Mutating a minibinder against a DUF2513 domain-containing protein

The target is a DUF2513 domain-containing protein, or possibly one domain of it: MKMNINLIRDILLQSEINKFIFPKFEESIYKRPELEFLDKYTISEVVYHLKIIEQEKLLEMSFYRNSIEVKDLTAKGHFFLLEIRDNSVWEKTLNISKKIGVSSLTALKDIAVQVSSSLIVNYFK

The starting binder, our initial reference, is: MSREREELLESARAFRRRARRFLEEIEKGGRVSEEDFERFEEEFYKIARPLVAAETEEDTGVSAKEVNEELVELARIYEEILRFILRKA

The two are predicted to dock like this:
Amino acid sequence: MKMNINLIRDILLQSEINKFIFPKFEESIYKRPELEFLDKYTISEVVYHLKIIEQEKLLEMSFYRNSIEVKDLTAKGHFFLLEIRDNSVWEKTLNISKKIGVSSLTALKDIAVQVSSSLIVNYFK
Amino acid sequence: MSREREELLESARAFRRRARRFLEEIEKGGRVSEEDFERFEEEFYKIARPLVAAETEEDTGVSAKEVNEELVELARIYEEILRFILRKA
């Protein structure tokens, strides 16, 4: 399964608004949260990305037998989002990431920092 | 190691106070100079990079929670300054 960087950003941004619980599999007694951006993804796709986010320590999360509790951004999560909250930075970062086939969040963040820096330089010209 | 981390946390707290004042000045004046922003950004990364690396809390004295709280505050201040600059582009 390929990493979807839009889904990762959307999950991180949503975690600042509210905590939520997500089912670990189709037969779980837990229902999918009413979050529209998640509707187009399967449970396994969302769980895959939640595991990536947990491994990178971007969110405070608890993995239970049937569910995953998504709590708050960590400091690393806040730092990761720093530049990519801005839609102009994000759109450019996403375009570049697609062209070069970014496979890690570290590489994505490096691109976002460079894009942000370039826009800032152009602002002061 | 734990002493170095405590010194880093103290430096970060001092910088956070300066960064907060800088943001307040930008909000009041409605602009930021390139020189001032470049100085802020240099100090920000000088503080933030070692803090991100110092997430481990094997020692007593400085908890991972205190490091996390400082990073969150620094990130929020930087983000607000970035919003001022990028919005006015």

Every structure and outcome described here is a computational prediction, not a measurement.

The first candidate is p.Glu34Arg/p.Asp59Ser. Binder Glu34, in helix 2, lies against target Phe124, while loop residue Asp59 has no consistent contact. The pair is computed to be neutral, and the reference stays. Arg34 still rests on Phe124, and Ser59 makes no lasting contact, although binder Arg83 now comes near the like-charged target Arg85. Position 34 probably meets the aromatic ring through its methylene groups, which glutamate and arginine both supply.

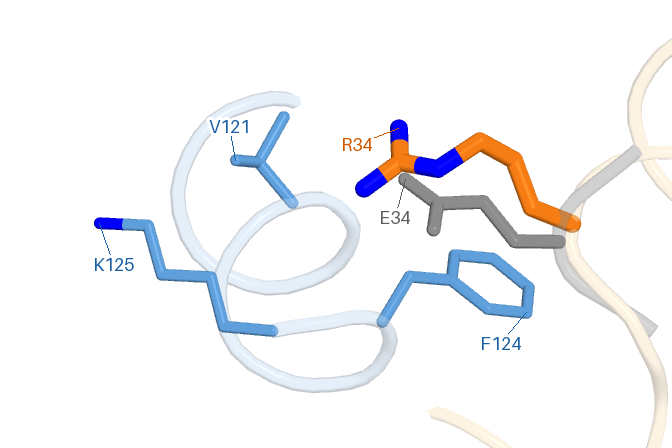
The p.Glu34Arg site with target Val121, Phe124 and Lys125, showing the old side chain in gray, the new one in orange and target residues in blue. Here and below, any dashes link polar atoms that lie close in one sampled model; some don't hold up in repeat predictions, and the text doesn't count them.

Next, p.Tyr78Arg replaces a helix 3 tyrosine that leans on target Leu82. The computed effect is negligible, so the tyrosine is kept. Arg78 only grazes that leucine, and binder Ile85 loses touch with target Ile120. Apparently neither contact is decisive in this setting.

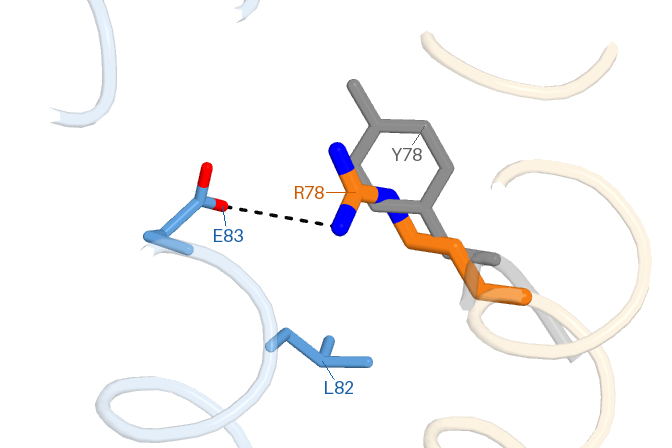
The p.Tyr78Arg site beside target Leu82 and Glu83.

In p.Ile85Gln/p.Ala89Met, the binder's Ile85 starts out against target Ile120 and Tyr123, and its terminal Ala89 just brushes Tyr123. This candidate is computed to be unfavorable and is dropped. It cannot be placed on the target with confidence. A polar amide would plausibly suit that hydrophobic patch poorly, but the methionine could also contribute.

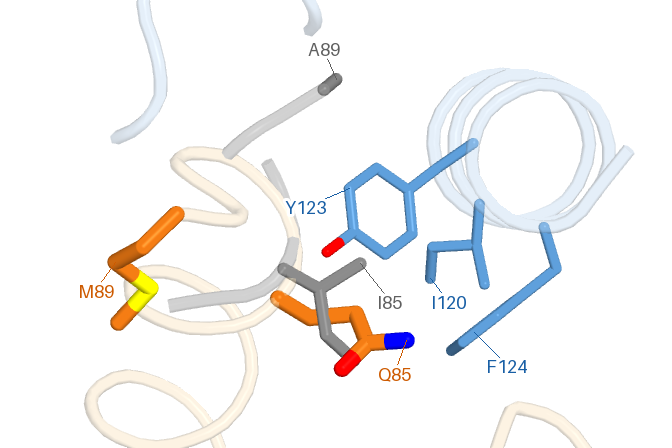
The p.Ile85Gln/p.Ala89Met candidate superposed on the reference pose, with target Ile120, Tyr123 and Phe124.

The single mutation p.Ala89Asp revisits the terminal alanine and its glancing contact with target Tyr123. It is computed to make essentially no difference, and the reference is unchanged. Asp89 has no persistent partner on the target, suggesting that the chain end is exposed enough to accommodate a charge.

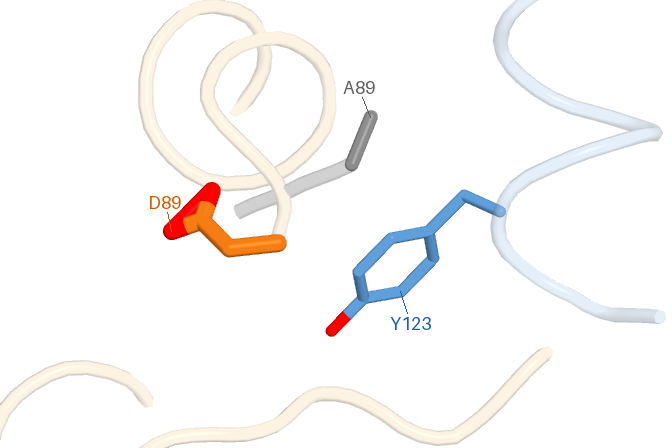
The p.Ala89Asp site near target Tyr123.

With p.Leu86Arg/p.Lys88Met we stay in helix 3, where binder Leu86 touches target Asp86 and Leu119, and binder Lys88 lies on target Tyr123. The result is computed to be neutral, and neither mutation is retained. Arg86 forms a salt bridge with Asp86 but gives up Leu119, while Met88 keeps the tyrosine contact. The new ion pair may simply offset the lost hydrophobic packing, and methionine can stand in for lysine's aliphatic stem.

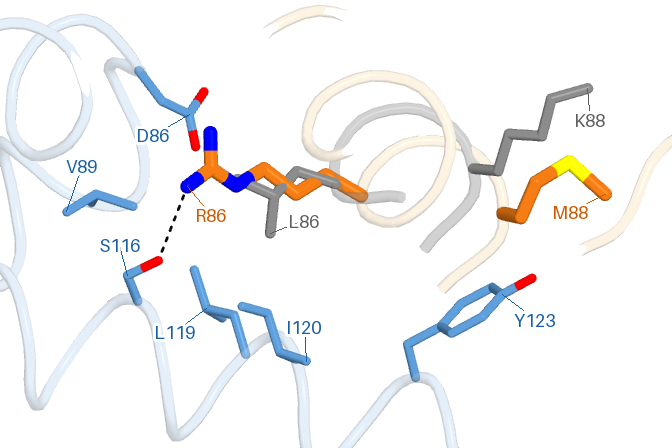
The p.Leu86Arg/p.Lys88Met sites with target Asp86, Leu119 and Tyr123 among their neighbors.

The candidate p.Phe37Ala/p.Leu82Ser shortens two binder side chains that meet target Ile120: Phe37 in helix 2, which also contacts target Phe124, and Leu82 in helix 3. Together they are computed to be unfavorable, so both originals stay. No reliable binding pose emerges. Removing so much nonpolar surface probably leaves Ile120 poorly covered, though we cannot divide the cost between the two mutations.

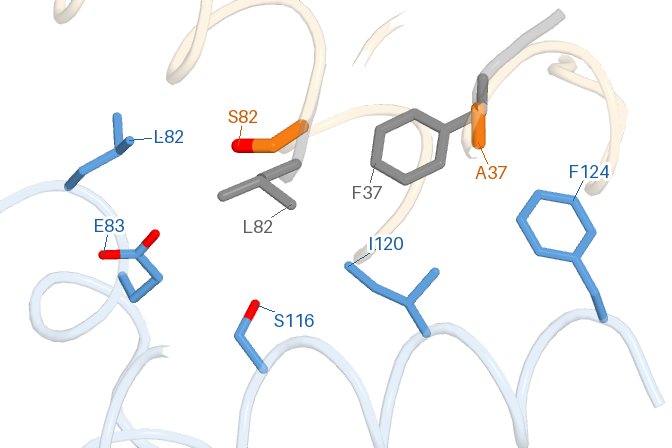
The p.Phe37Ala/p.Leu82Ser candidate overlaid on the reference pose, with target Leu82, Glu83, Ser116, Ile120 and Phe124.

Now consider p.Glu79His. Binder Glu79, in helix 3, packs against target Leu82 and Arg85 and forms a salt bridge with the arginine. The mutation is computed to be favorable, and this candidate becomes the reference. His79 keeps the Arg85 contact without the salt bridge or the leucine contact, and binder Tyr45 now reaches target Phe79. An imidazole can pack well against arginine, and an exposed salt bridge often yields little once desolvation is paid for, which may explain the gain.

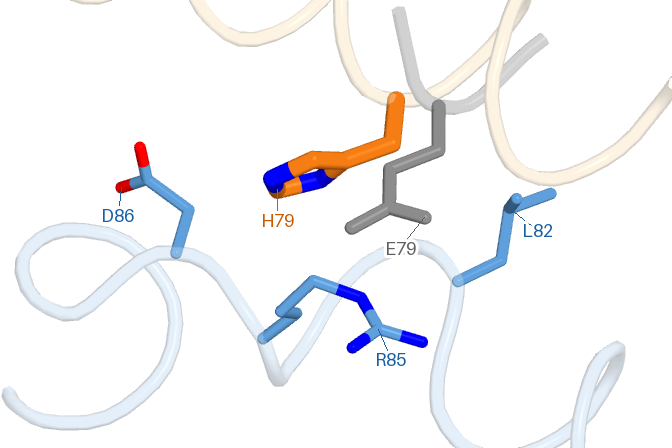
The p.Glu79His site with target Leu82, Arg85 and Asp86.

On that background, p.Glu34Tyr puts an aromatic ring where the binder's glutamate rests on target Phe124. It is computed to be strongly unfavorable and is discarded. Rather than a pair of stacked rings, we get no trustworthy pose at all. Since arginine was tolerated earlier, this position may accept a slender, flexible side chain but lack room for a rigid, bulky one.

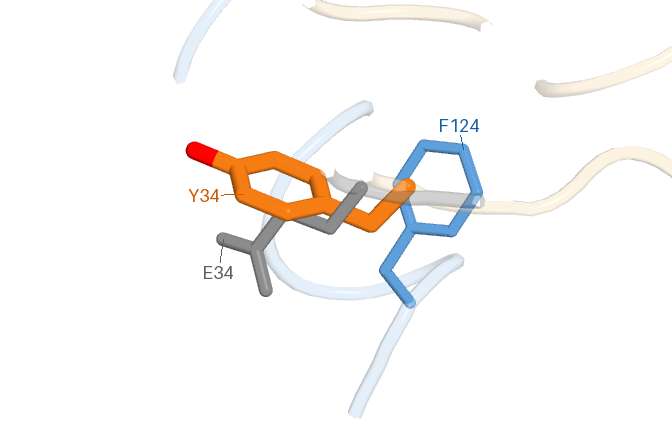
The p.Glu34Tyr site next to target Phe124.

The pair p.Arg49Asn/p.Glu70Val changes binder residues in helices 2 and 3, neither in regular contact with the target. The outcome is computed to be favorable, and both mutations enter the reference. The new residues make no steady contact either, but the interface shifts: binder Leu71 and Ala75 now meet target Phe79, while binder Tyr45 leaves that ring and binder Glu55 leaves target Ala75. An indirect adjustment of the helices is plausible, but the contacts do not reveal how it arises or which mutation matters.

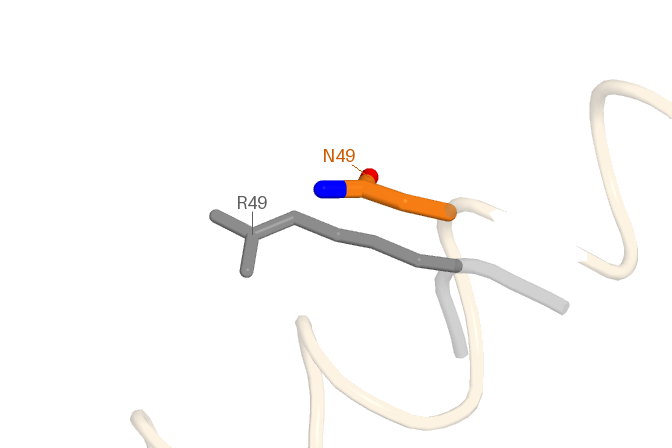
The p.Arg49Asn site, with no target residue near enough to draw.

In the loop before the binder's helix 2, p.Arg31Lys/p.Val32Glu alters an arginine that skims target Tyr123 and a valine that sits against target Tyr123 and Phe124. This combination is computed to be unfavorable and is set aside. Lys31 has no stable contact, and Glu32 keeps only a faint one with Phe124. Trading a compact hydrophobe for a carboxylate beside two aromatic rings is the likelier cause, although it is not tested alone.

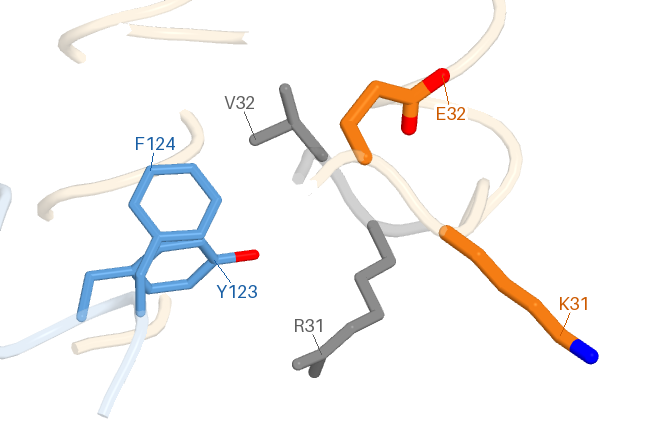
The p.Arg31Lys/p.Val32Glu sites with target Tyr123 and Phe124.

Both mutations in p.Ala75Gly/p.Leu82His fall in the binder's helix 3, where Ala75 contacts target Phe79 and Leu82 contacts target Ile120. They are computed to be markedly unfavorable, leaving the reference as it is. The binder's placement becomes uncertain. Glycine removes a packing methyl group and tends to weaken helices, while histidine brings a polar ring up to an isoleucine, so either could be responsible.

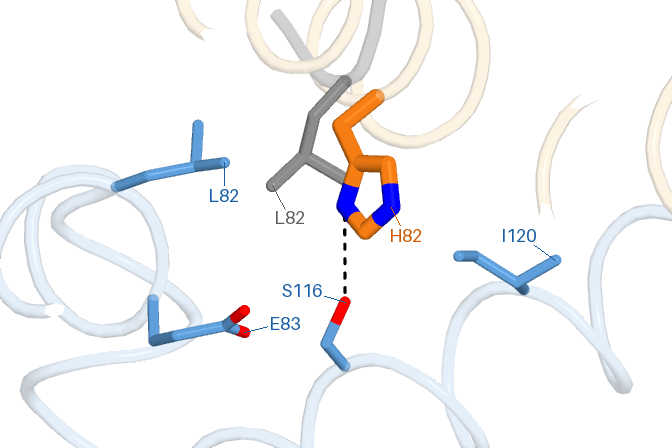
The p.Leu82His site with target Leu82, Glu83, Ser116 and Ile120.

The candidate p.Arg31Leu/p.Leu82Ala combines changes at binder Arg31, marginally in touch with target Tyr123, and binder Leu82, which rests on target Ile120. Computed to be highly unfavorable, it is not carried forward. Again there is no dependable pose. Alanine suits a helix, so a gap left by the missing leucine atoms seems more likely than a weakened helix, but the loop mutation remains a possible contributor.

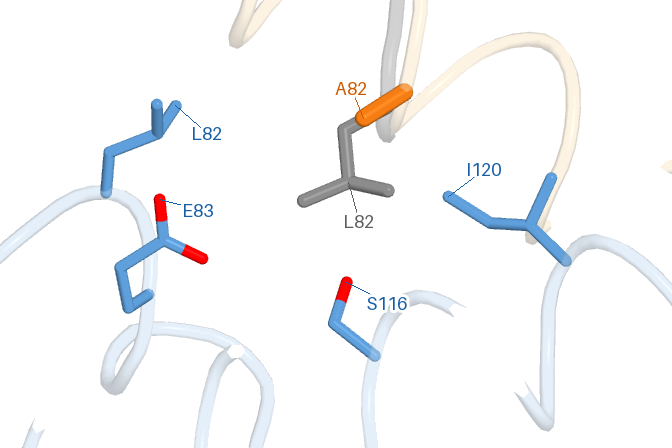
The p.Leu82Ala site facing target Leu82, Glu83, Ser116 and Ile120.

In p.Glu34Ile/p.Leu82Tyr, the binder residues replaced are the glutamate on target Phe124 and the leucine on target Ile120. This too is computed to be strongly unfavorable, and the reference holds. The complex has no well-defined arrangement. Branched isoleucine may crowd position 34, as tyrosine seemed to, and a large ring may not fit position 82. Smaller, polar and larger replacements of binder Leu82 have all fared poorly, suggesting a close fit, though each came with another mutation.

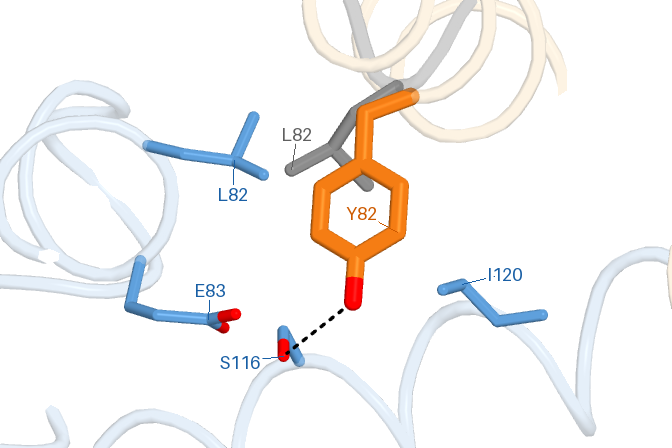
The p.Leu82Tyr site alongside target Leu82, Glu83, Ser116 and Ile120.

The mutation p.Arg18Glu reverses a charge in the binder's helix 1, at a residue with no sustained target contact. Its effect is computed to be neutral, and it is not adopted. Glu18 also stays clear of the target, consistent with a site that has little role in recognition. Binder Ile85 loses its contact with target Ile120, for no evident local reason.

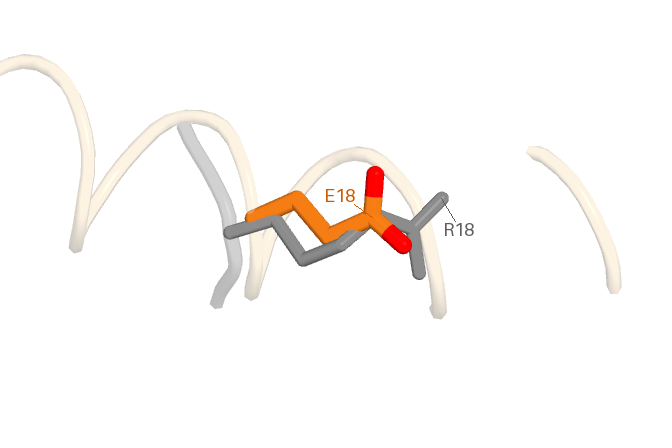
The p.Arg18Glu site, with no target residue within drawing range.

For p.Tyr45Trp/p.Leu86Lys, the existing contacts are a hydrogen bond from binder Tyr45, in helix 2, to target Glu83, and the packing of binder Leu86 on target Asp86 and Leu119. The pair is computed to be very unfavorable and is rejected. No convincing pose is found. The earlier tolerance of arginine at 86 casts suspicion on the bulky tryptophan, but lysine need not behave like arginine, and the background has changed.

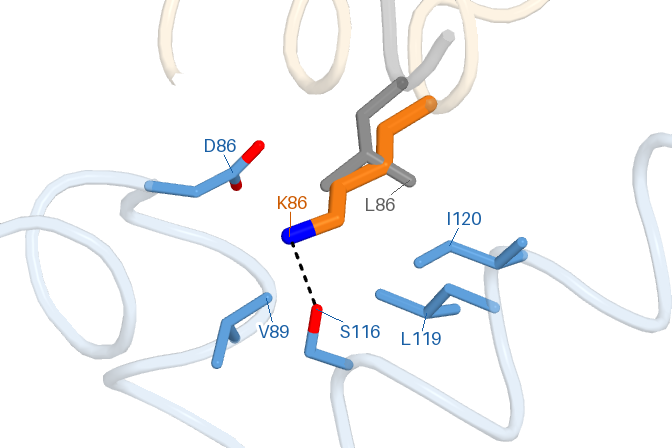
The p.Leu86Lys site with target Asp86, Val89, Ser116, Leu119 and Ile120.

The candidate p.Ser33Thr/p.Ile85Leu makes two conservative changes, at binder Ser33, a loop residue just touching target Phe124, and binder Ile85, which contacts target Ile120 and Tyr123. It is computed to be strongly favorable and becomes the reference. Thr33 remains peripheral, whereas Leu85 reaches target Phe124 as well as Ile120 and Tyr123. The backbone of binder Val32 gains a hydrogen bond to target Tyr123, and binder His79 gains one to the backbone of target Leu82. Binder Leu82 shifts from target Ile120 to Glu83, and binder Tyr45 loses its hydrogen bond to that glutamate. Leucine, branching farther from the backbone and better suited to a helix, may seat this end more snugly, although the threonine's share is unknown.

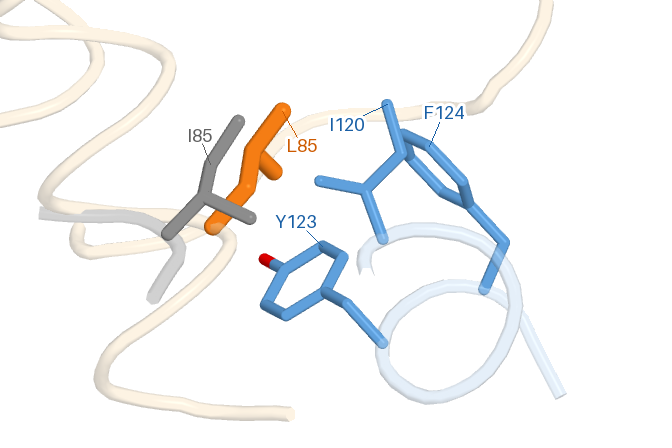
The p.Ile85Leu site with target Ile120, Tyr123 and Phe124.

With p.Ala75Asn/p.Lys88Asn, amides replace binder Ala75, now against target His78 and Phe79, and binder Lys88, on target Tyr123. The change is computed to be strongly unfavorable, so the reference stands. Both asparagines retain those contacts, and Asn75 adds a hydrogen bond to the backbone of target His78. Binder Arg31 also packs against target Tyr123 and bonds to its backbone, and binder Tyr45 regains its bond to target Glu83. However, binder Asn68 and His79 lose their hydrogen bonds to the target backbone, and binder Val72 leaves target Ala75. Asn75 may push helix 3 out of its seat, and asparagine's low helix propensity could matter at either site.

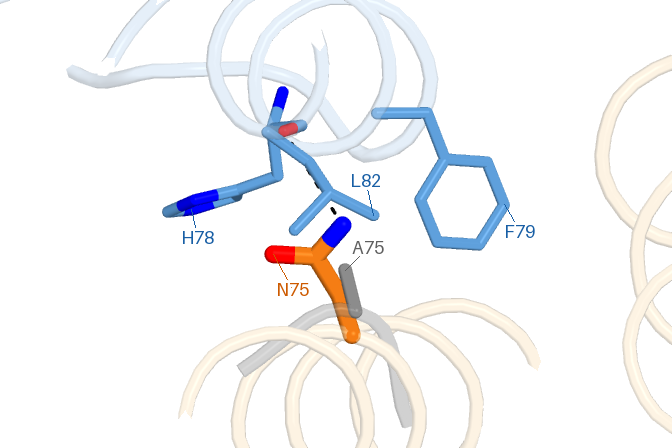
The p.Ala75Asn site with target His78, Phe79 and Leu82.

The best design overall carries p.Ser33Thr/p.Arg49Asn/p.Glu70Val/p.Glu79His/p.Ile85Leu. It is computed to be much more favorable than the start, with a confidently predicted interface.

Its sequence is: MSREREELLESARAFRRRARRFLEEIEKGGRVTEEDFERFEEEFYKIANPLVAAETEEDTGVSAKEVNEVLVELARIYHEILRFLLRKA

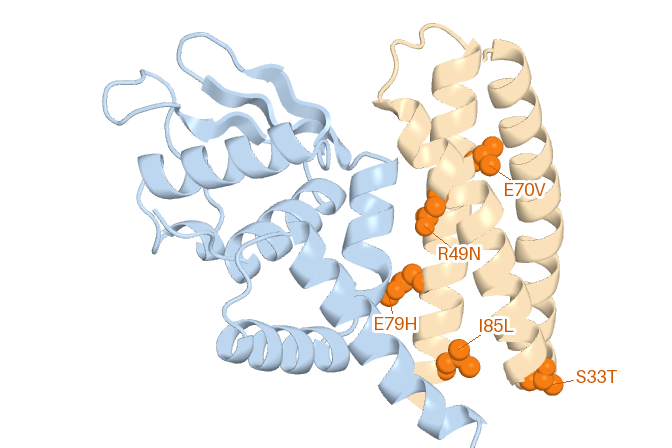
The final complex, with the target in pale blue, the binder in pale orange and the side chains that differ from the start as orange spheres.

For this target, the predictions favor close, largely nonpolar packing over two patches. Target Ile120, Tyr123 and Phe124 are best covered by binder Val32, Phe37 and Leu85, with Leu86 extending toward target Val89 and Leu119, and a long, flexible side chain at binder position 34. Target Ala75, His78, Phe79 and Leu82 are met by binder Phe44, Ala48, Val52, Leu71, Val72, Tyr78 and a small Ala75. Between the patches, the models prefer leucine at binder position 82 and histidine over glutamate at 79. His79 and Asn68 supply hydrogen bonds to the target backbone, while binder positions 18, 59 and 89 appear permissive.

The predictions argue against an aromatic ring at binder position 34. Less directly, because these mutations came in pairs, they disfavor polar side chains at 32 and 85, truncating Phe37, replacing Leu82, tryptophan at 45, and glycine or asparagine at 75. Extra salt bridges and hydrogen bonds do not by themselves improve predicted binding, and seem worth having only when the surrounding packing is preserved.